# Substitution series of a minibinder against PhnH

The target is the phosphonate C-P lyase system protein PhnH from Helicobacter.

Target sequence: MSKDLTYLNRHNFRAICNALAMPGTSHKIQKAFDSYTLAIASTLLYSEVSFINLTDSDFYLLNNICNAKLENIENADYIFTHNIDSNMISSIKKGSFKDPEFSASIIYCYGLNTPLFEYRLKGAGIDGESMQKYPLDNEIIKEILKHNANFPMGFELYCLNTQNGEILALSRTTKLEAV

Starting binder sequence: MEYVKAQLEILQKKHREGDMQYNDMFNAVILLLGAKKYYSMNPTEEARELVEQVEELLREVLGEDYEEFVGNLR

Here is the predicted structure of the unmutated complex.
Amino acid sequence: MSKDLTYLNRHNFRAICNALAMPGTSHKIQKAFDSYTLAIASTLLYSEVSFINLTDSDFYLLNNICNAKLENIENADYIFTHNIDSNMISSIKKGSFKDPEFSASIIYCYGLNTPLFEYRLKGAGIDGESMQKYPLDNEIIKEILKHNANFPMGFELYCLNTQNGEILALSRTTKLEAV
Amino acid sequence: MEYVKAQLEILQKKHREGDMQYNDMFNAVILLLGAKKYYSMNPTEEARELVEQVEELLREVLGEDYEEFVGNLR
Repeated sequence: MSKDLTYLNRHNFRAICNALAMPGTSHKIQKAFDSYTLAIASTLLYSEVSFINLTDSDFYLLNNICNAKLENIENADYIFTHNIDSNMISSIKKGSFKDPEFSASIIYCYGLNTPLFEYRLKGAGIDGESMQKYPLDNEIIKEILKHNANFPMGFELYCLNTQNGEILALSRTTKLEAV
Repeated sequence: MEYVKAQLEILQKKHREGDMQYNDMFNAVILLLGAKKYYSMNPTEEARELVEQVEELLREVLGEDYEEFVGNLR
């Protein structure tokens, strides 16, 4: 991996990690391959993980470097998508009570025209309550919270703005309420 | 509580063997959030110590980057 890509992946790792550790806080990643989607994929994908790409981005060249495994949605570690619906949320792996780490992460790559909805957030990594806008309506948020209701099982969601590189995370421990 | 302990042991082993990848580090953050949730529901000394052990793992794993996290973790 080139020296420039290595530095970029470290920067983006810190942004993603901060977003995850402090749900509801917005962080910025830098482009790789002229794309924010391919940039986050470059940080997350390597030969021991699996993915499915449901975005309009072409992962071919990136995956020659990463050598991640292609999987169907039910077995993938990472789901890159422009769209989230209840079927996707139901289909992805959430781990088990014994092995909750065998769960999926959704990388929701959304565009400039996607509506934003305001939520009150609570949970681990959040001091008291905080307010943040997410590009997901309350019906989808309710589905996410439903499938994260059986801690320690669940999944993580990362909302990546494909126009400016802003990233927000929603951990399996985060509670959201419509405002 | 027991699977937080079990997961911590798995991640500690990966760290000692030099086998930690970014995915494992994200899993460690998820584990920290889970340990904190458990402690908030069961504020025992054992639960507090478990949170501290996960925090120590993250300090070892993140090195120089941990100071940035420390200022932001709650």

All structures and binding effects described here are computed, not measured.

## 1. Candidate R74K

The predicted effect of R74K on binding, judged against the starting design, is neutral. Arg74, the binder's last residue, forms a salt bridge with target Asp127. Lysine still touches Asp127 without forming the bridge, which therefore appears dispensable. The starting design remains the running best.

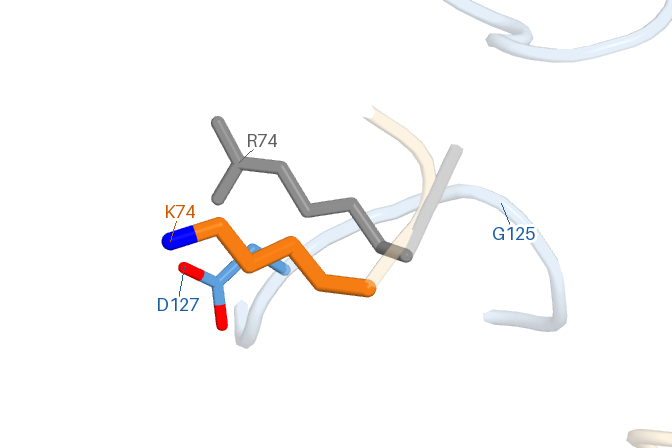
R74K beside target Gly125 and Asp127, with the old side chain in gray, the new one in orange and target residues in blue. Each close-up shows one of several predicted models, with close polar atoms joined by dashes; the discussion ignores those that don't recur across predictions.

## 2. Candidate R74L

The binder is altered by R74L, and its modelled grip on the target loosens. No reliable bound arrangement emerges, so contacts cannot be compared. Since lysine is tolerated, this terminal position near target Asp127 may prefer a positive or polar side chain. Arg74 stays.

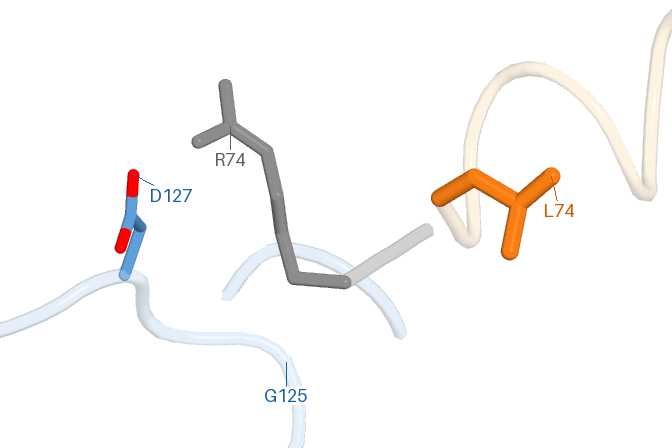
R74L with target Gly125 and Asp127.

## 3. Candidate I30R

The I30R variant is predicted to associate less readily than the running best. Ile30, in binder helix 2, lies against target Leu20, Glu156 and Arg172. The variant cannot be placed with confidence, but a long, charged side chain plausibly fits poorly beside Leu20 and Arg172, despite the nearby glutamate. Ile30 is retained.

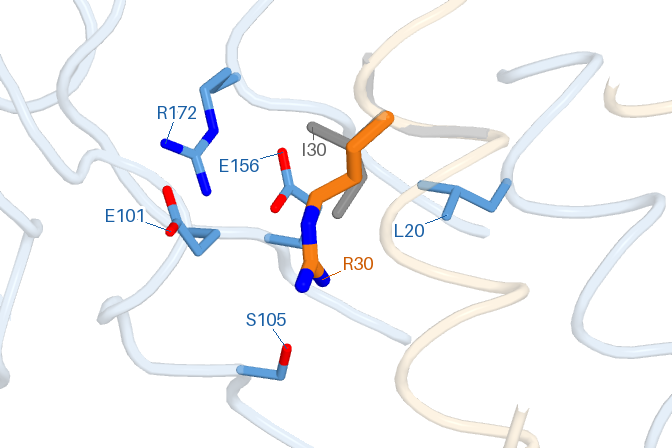
I30R among target Leu20, Glu101, Ser105, Glu156 and Arg172.

## 4. Candidate V29W

Variant V29W is modelled as a compromised binder. Val29, in binder helix 2, meets Leu20 and Ala21 on a target helix. The much larger indole may not fit between the helices, although the variant's position is too uncertain to confirm this. Val29 is kept.

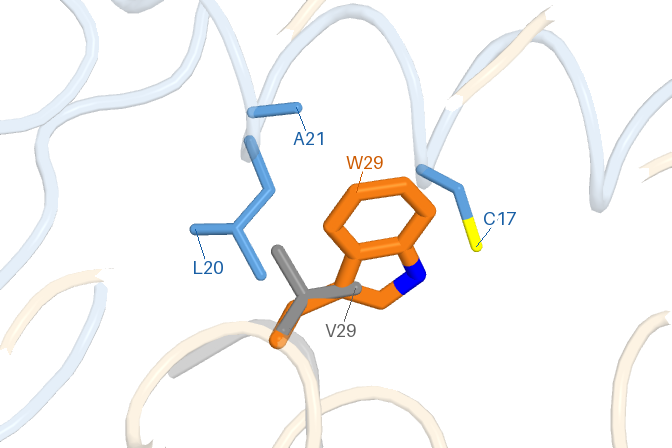
V29W facing target Cys17, Leu20 and Ala21.

## 5. Candidate F26L

The computed effect of F26L on binding is a large improvement. Phe26, in binder helix 2, sits among target Phe13, Ile16, Cys17, Leu20 and Leu44, and leucine keeps all of these except Leu44. The contacts alone do not explain the gain; a smaller aliphatic side chain may settle more easily into this hydrophobic patch. F26L is carried forward.

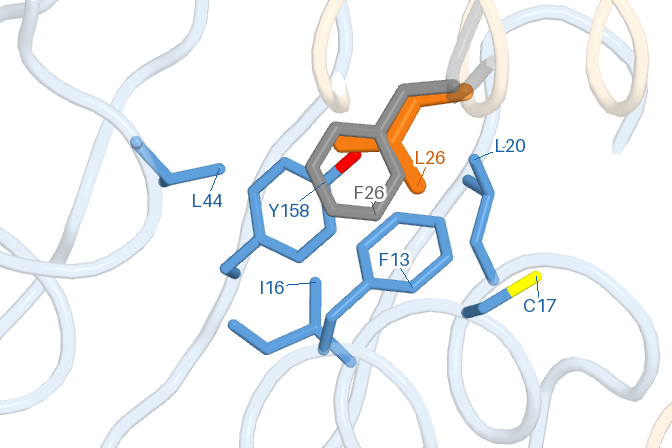
F26L among target Phe13, Ile16, Cys17, Leu20, Leu44 and Tyr158.

## 6. Candidate V4L

V4L alters binder helix 1, and the predicted grip tightens. Val4 has no stable target contact, whereas the longer leucine reaches target Pro152. Binder Tyr3 also gains contacts with target Ser96, Phe97 and Met153, while binder Phe69 loses target Asn18. Better seating of helix 1 against the target loops probably accounts for the gain. V4L joins the running best.

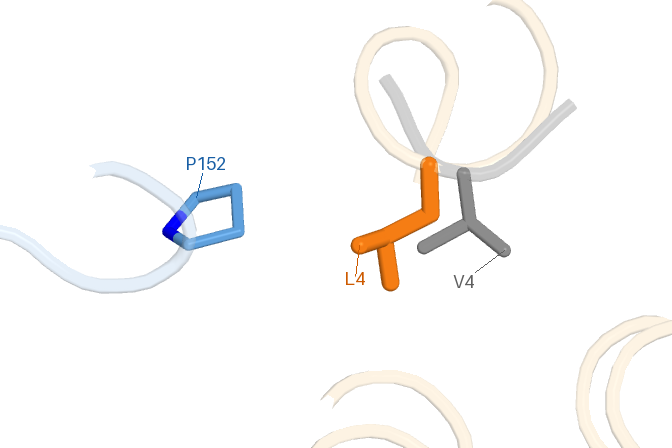
V4L near target Pro152, with the old binder superimposed on the new pose.

## 7. Candidate N72Q

The N72Q variant is expected to associate about as readily as the running best. Asn72, in binder helix 4, hydrogen-bonds to target Asn18 and touches target Met22. Glutamine keeps only the Met22 contact, suggesting that the hydrogen bond adds little. Asn72 stays.

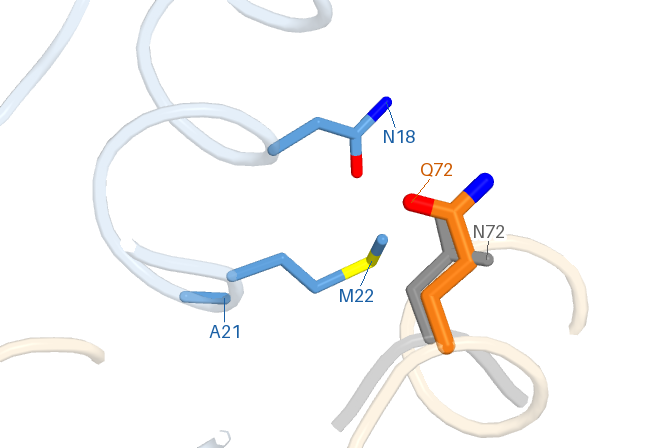
N72Q with target Asn18, Ala21 and Met22.

## 8. Candidate E68L

Variant E68L is predicted to be roughly equivalent to the running best. Glu68, in binder helix 4, forms a salt bridge with target Arg14 and a hydrogen bond with target Asn18; leucine makes no lasting contact. These polar interactions may barely repay the cost of shedding water. The substitution is not adopted.

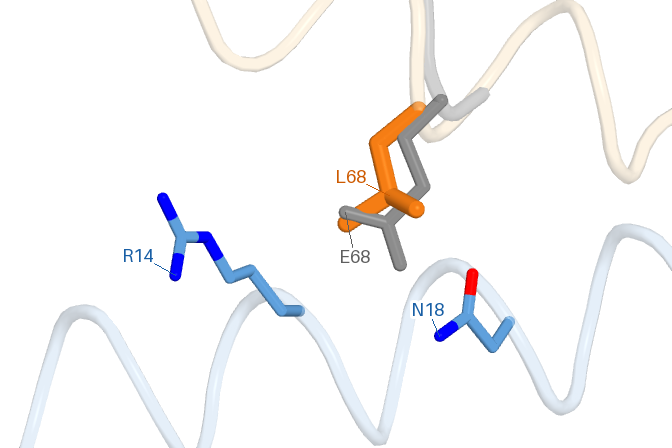
E68L with target Arg14 and Asn18.

## 9. Candidate F69I

Judged against the running best, the predicted effect of F69I is an improvement. Phe69, in binder helix 4, touches target Cys17 and Ala21, and isoleucine retains only Cys17. Binder Glu64 gains a salt bridge with target Arg10, while binder Leu26 loses target Phe13 and Cys17 and binder Val29 loses target Leu20. The smaller side chain may let the binder shift favorably, though the contacts give no clear cause. F69I is carried forward.

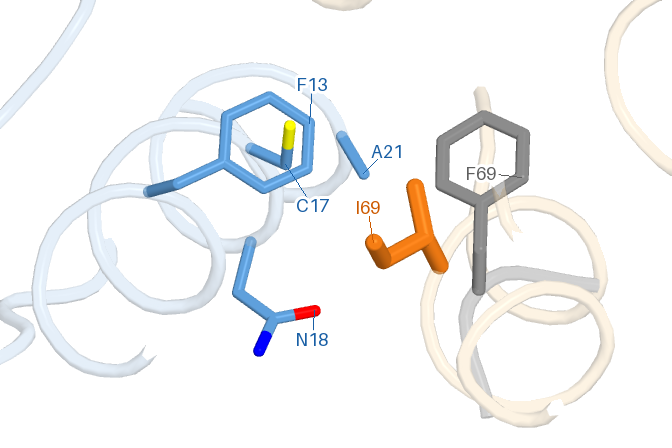
F69I facing target Phe13, Cys17, Asn18 and Ala21.

## 10. Candidate D19R and L73M

The binder is altered at two loop positions by D19R and L73M, and its computed grip tightens. Asp19 has no consistent partner, whereas Arg19 forms a salt bridge with target Glu48. Met73 touches target Ala21, as leucine does. Binder Asn23 trades target Leu44 for Val49 and a hydrogen bond to Tyr78, and binder Asp24 gains target Tyr46. The new charge pair plausibly helps, but neither substitution is tested alone. Both are kept.

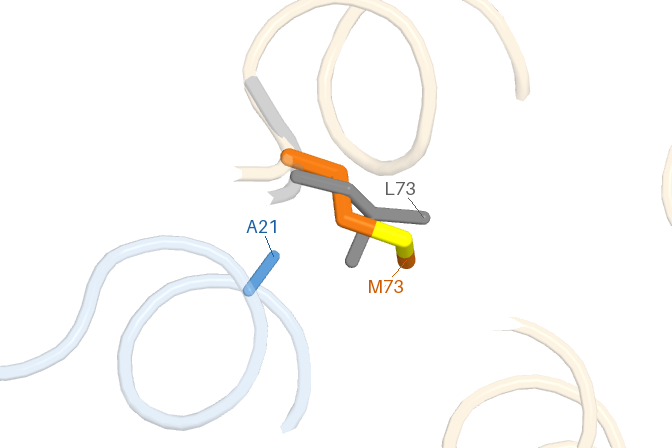
L73M beside target Ala21.

## 11. Candidate K14R and M73V

With K14R and M73V, the binder is predicted to associate less readily than the running best. In binder helix 1, arginine preserves lysine's hydrogen bond to target Tyr46 and salt bridge with target Glu48. Binder Val73 still touches target Ala21, so local contacts do not explain the decline. Elsewhere, binder Leu26 and Val29 regain hydrophobic contacts, but binder Gln7 and Asn23 lose hydrogen bonds to the target's Glu101 backbone and Tyr78, respectively. The two substitutions' effects cannot be separated, and both are dropped.

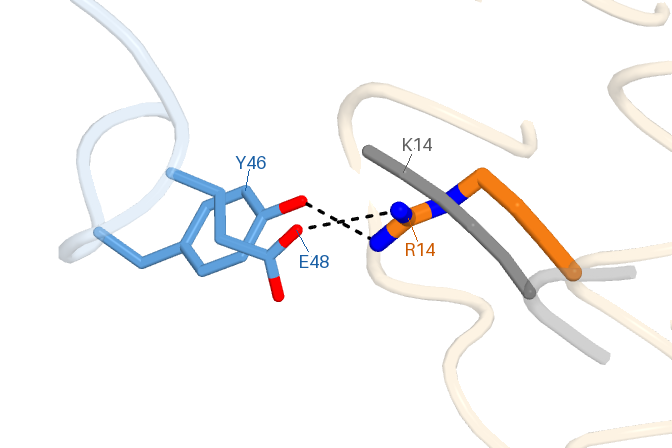
K14R with target Tyr46 and Glu48.

## 12. Candidate Y22L

Variant Y22L is modelled as a binder comparable to the running best. Early in binder helix 2, tyrosine and leucine both meet target Asn9, Arg10, Phe13 and Thr43, so the aromatic ring seems unnecessary. Binder Gln7 again loses its hydrogen bond to target Glu101, here without a net penalty. Tyr22 stays.

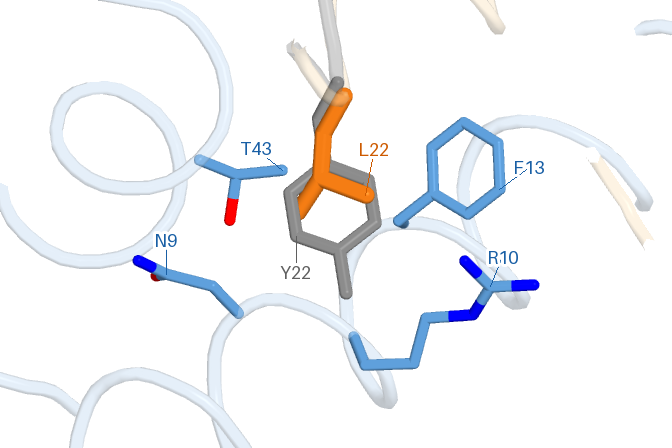
Y22L among target Asn9, Arg10, Phe13 and Thr43.

## 13. Candidate L11D and N72A

The combined effect of L11D and N72A on predicted binding is a reduction. Leu11, in binder helix 1, rests against target Phe102, a contact that aspartate gives up. In helix 4, Ala72 keeps asparagine's contact with target Met22. Binder Gln7 and Ile10 also lose Phe102, and binder Lys14 loses its hydrogen bond to target Tyr46. A charge beside the aromatic ring may unseat helix 1, although N72A could contribute. Neither is kept.

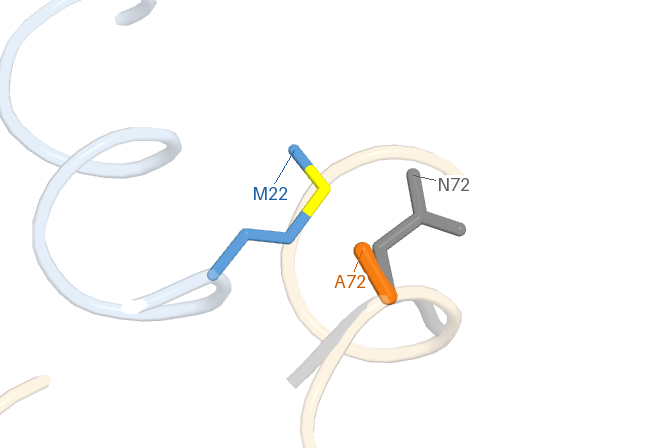
N72A beside target Met22.

## 14. Candidate N27I

N27I alters binder helix 2 and leaves the modelled grip much as it was. Asparagine and isoleucine both touch target Phe102, so added hydrophobicity here apparently offers little, even though binder Leu26 and Arg74 pick up target Cys17 and Ile126, respectively. Asn27 is retained.

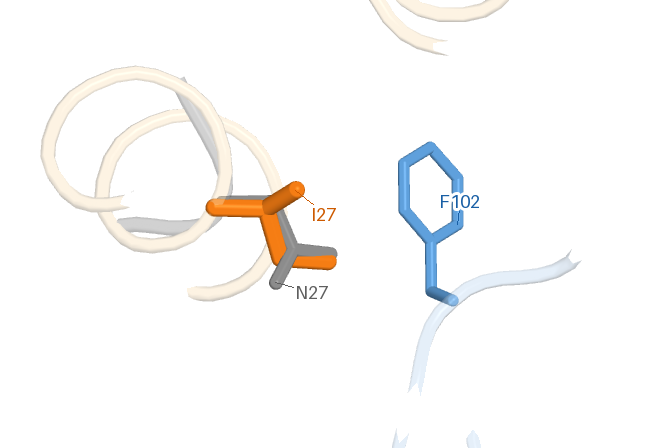
N27I beside target Phe102.

## 15. Candidate N23G

The N23G variant is computed to associate about as readily as the running best. Asn23, in binder helix 2, contacts target Tyr46, Val49 and Tyr78, hydrogen-bonding to the last. Glycine only grazes target Thr43, Leu44 and Tyr78, which suggests that the asparagine contributes little overall. The running best is unchanged.

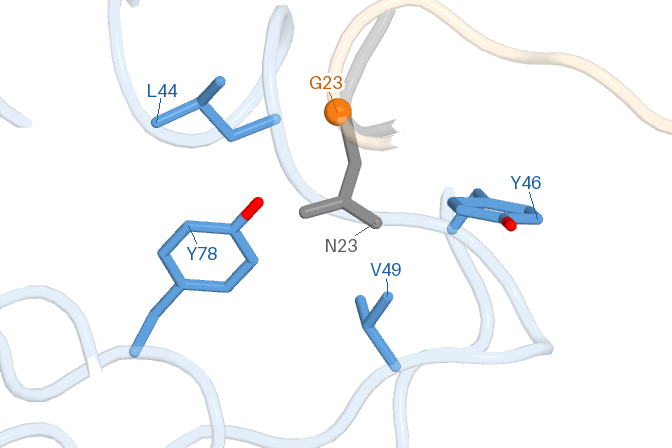
N23G among target Leu44, Tyr46, Val49 and Tyr78.

## 16. Candidate L33K

Variant L33K is predicted to bind on a par with the running best. Leu33, in binder helix 2, touches target Leu20. Lysine keeps that contact, hydrogen-bonds to the Leu20 backbone and reaches target Ser171. Its aliphatic stem probably stands in for leucine, while the new bond may only offset partial burial of the charge. Leu33 stays.

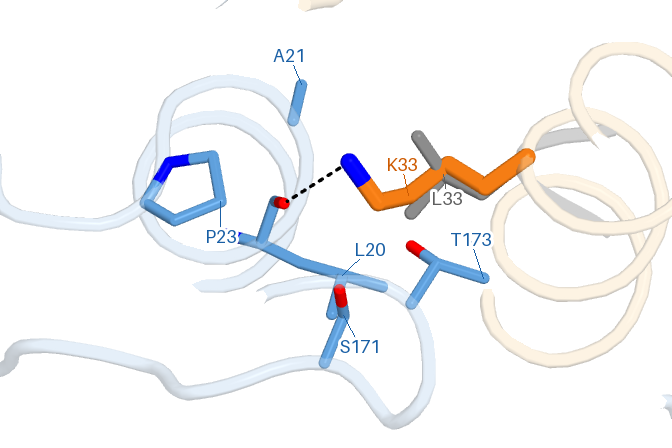
L33K with target Leu20, Ala21, Pro23, Ser171 and Thr173.

## Final design and interface preferences

The best design in the series carries V4L, D19R, F26L, F69I and L73M. It is predicted to bind far better than the starting design, with a confidently modelled interface.

Final binder sequence: MEYLKAQLEILQKKHREGRMQYNDMLNAVILLLGAKKYYSMNPTEEARELVEQVEELLREVLGEDYEEIVGNMR

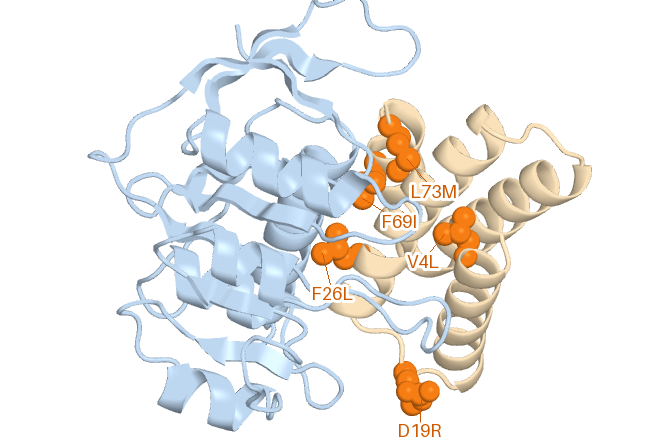
The final complex, with the target in pale blue, the binder in pale orange and side chains that differ from the start as orange spheres.

The predictions favor moderately sized aliphatic side chains against the target helix spanning Phe13 to Ala21. Leucine at binder position 26, above all, and isoleucine at 69 outperform phenylalanine, while tryptophan at 29 and arginine at 30 are disfavored. Along binder helix 1, they favor leucine at 4 against target Pro152, next to the extensive loop contacts of Tyr3, and probably a hydrophobic residue at 11 against target Phe102.

Around these patches, the favored design pairs opposite charges: binder Lys14 and Arg19 with target Glu48, and binder Glu64 and Asp65 with the target's Arg10 and Arg14 region. Individual polar contacts can be dispensable, however, and binder positions 22, 23, 27, 33, 68 and 72 each tolerate the substitution tested alone. Position 74 accepts arginine or lysine. The predictions argue against leucine there, and against the combinations K14R with M73V and L11D with N72A.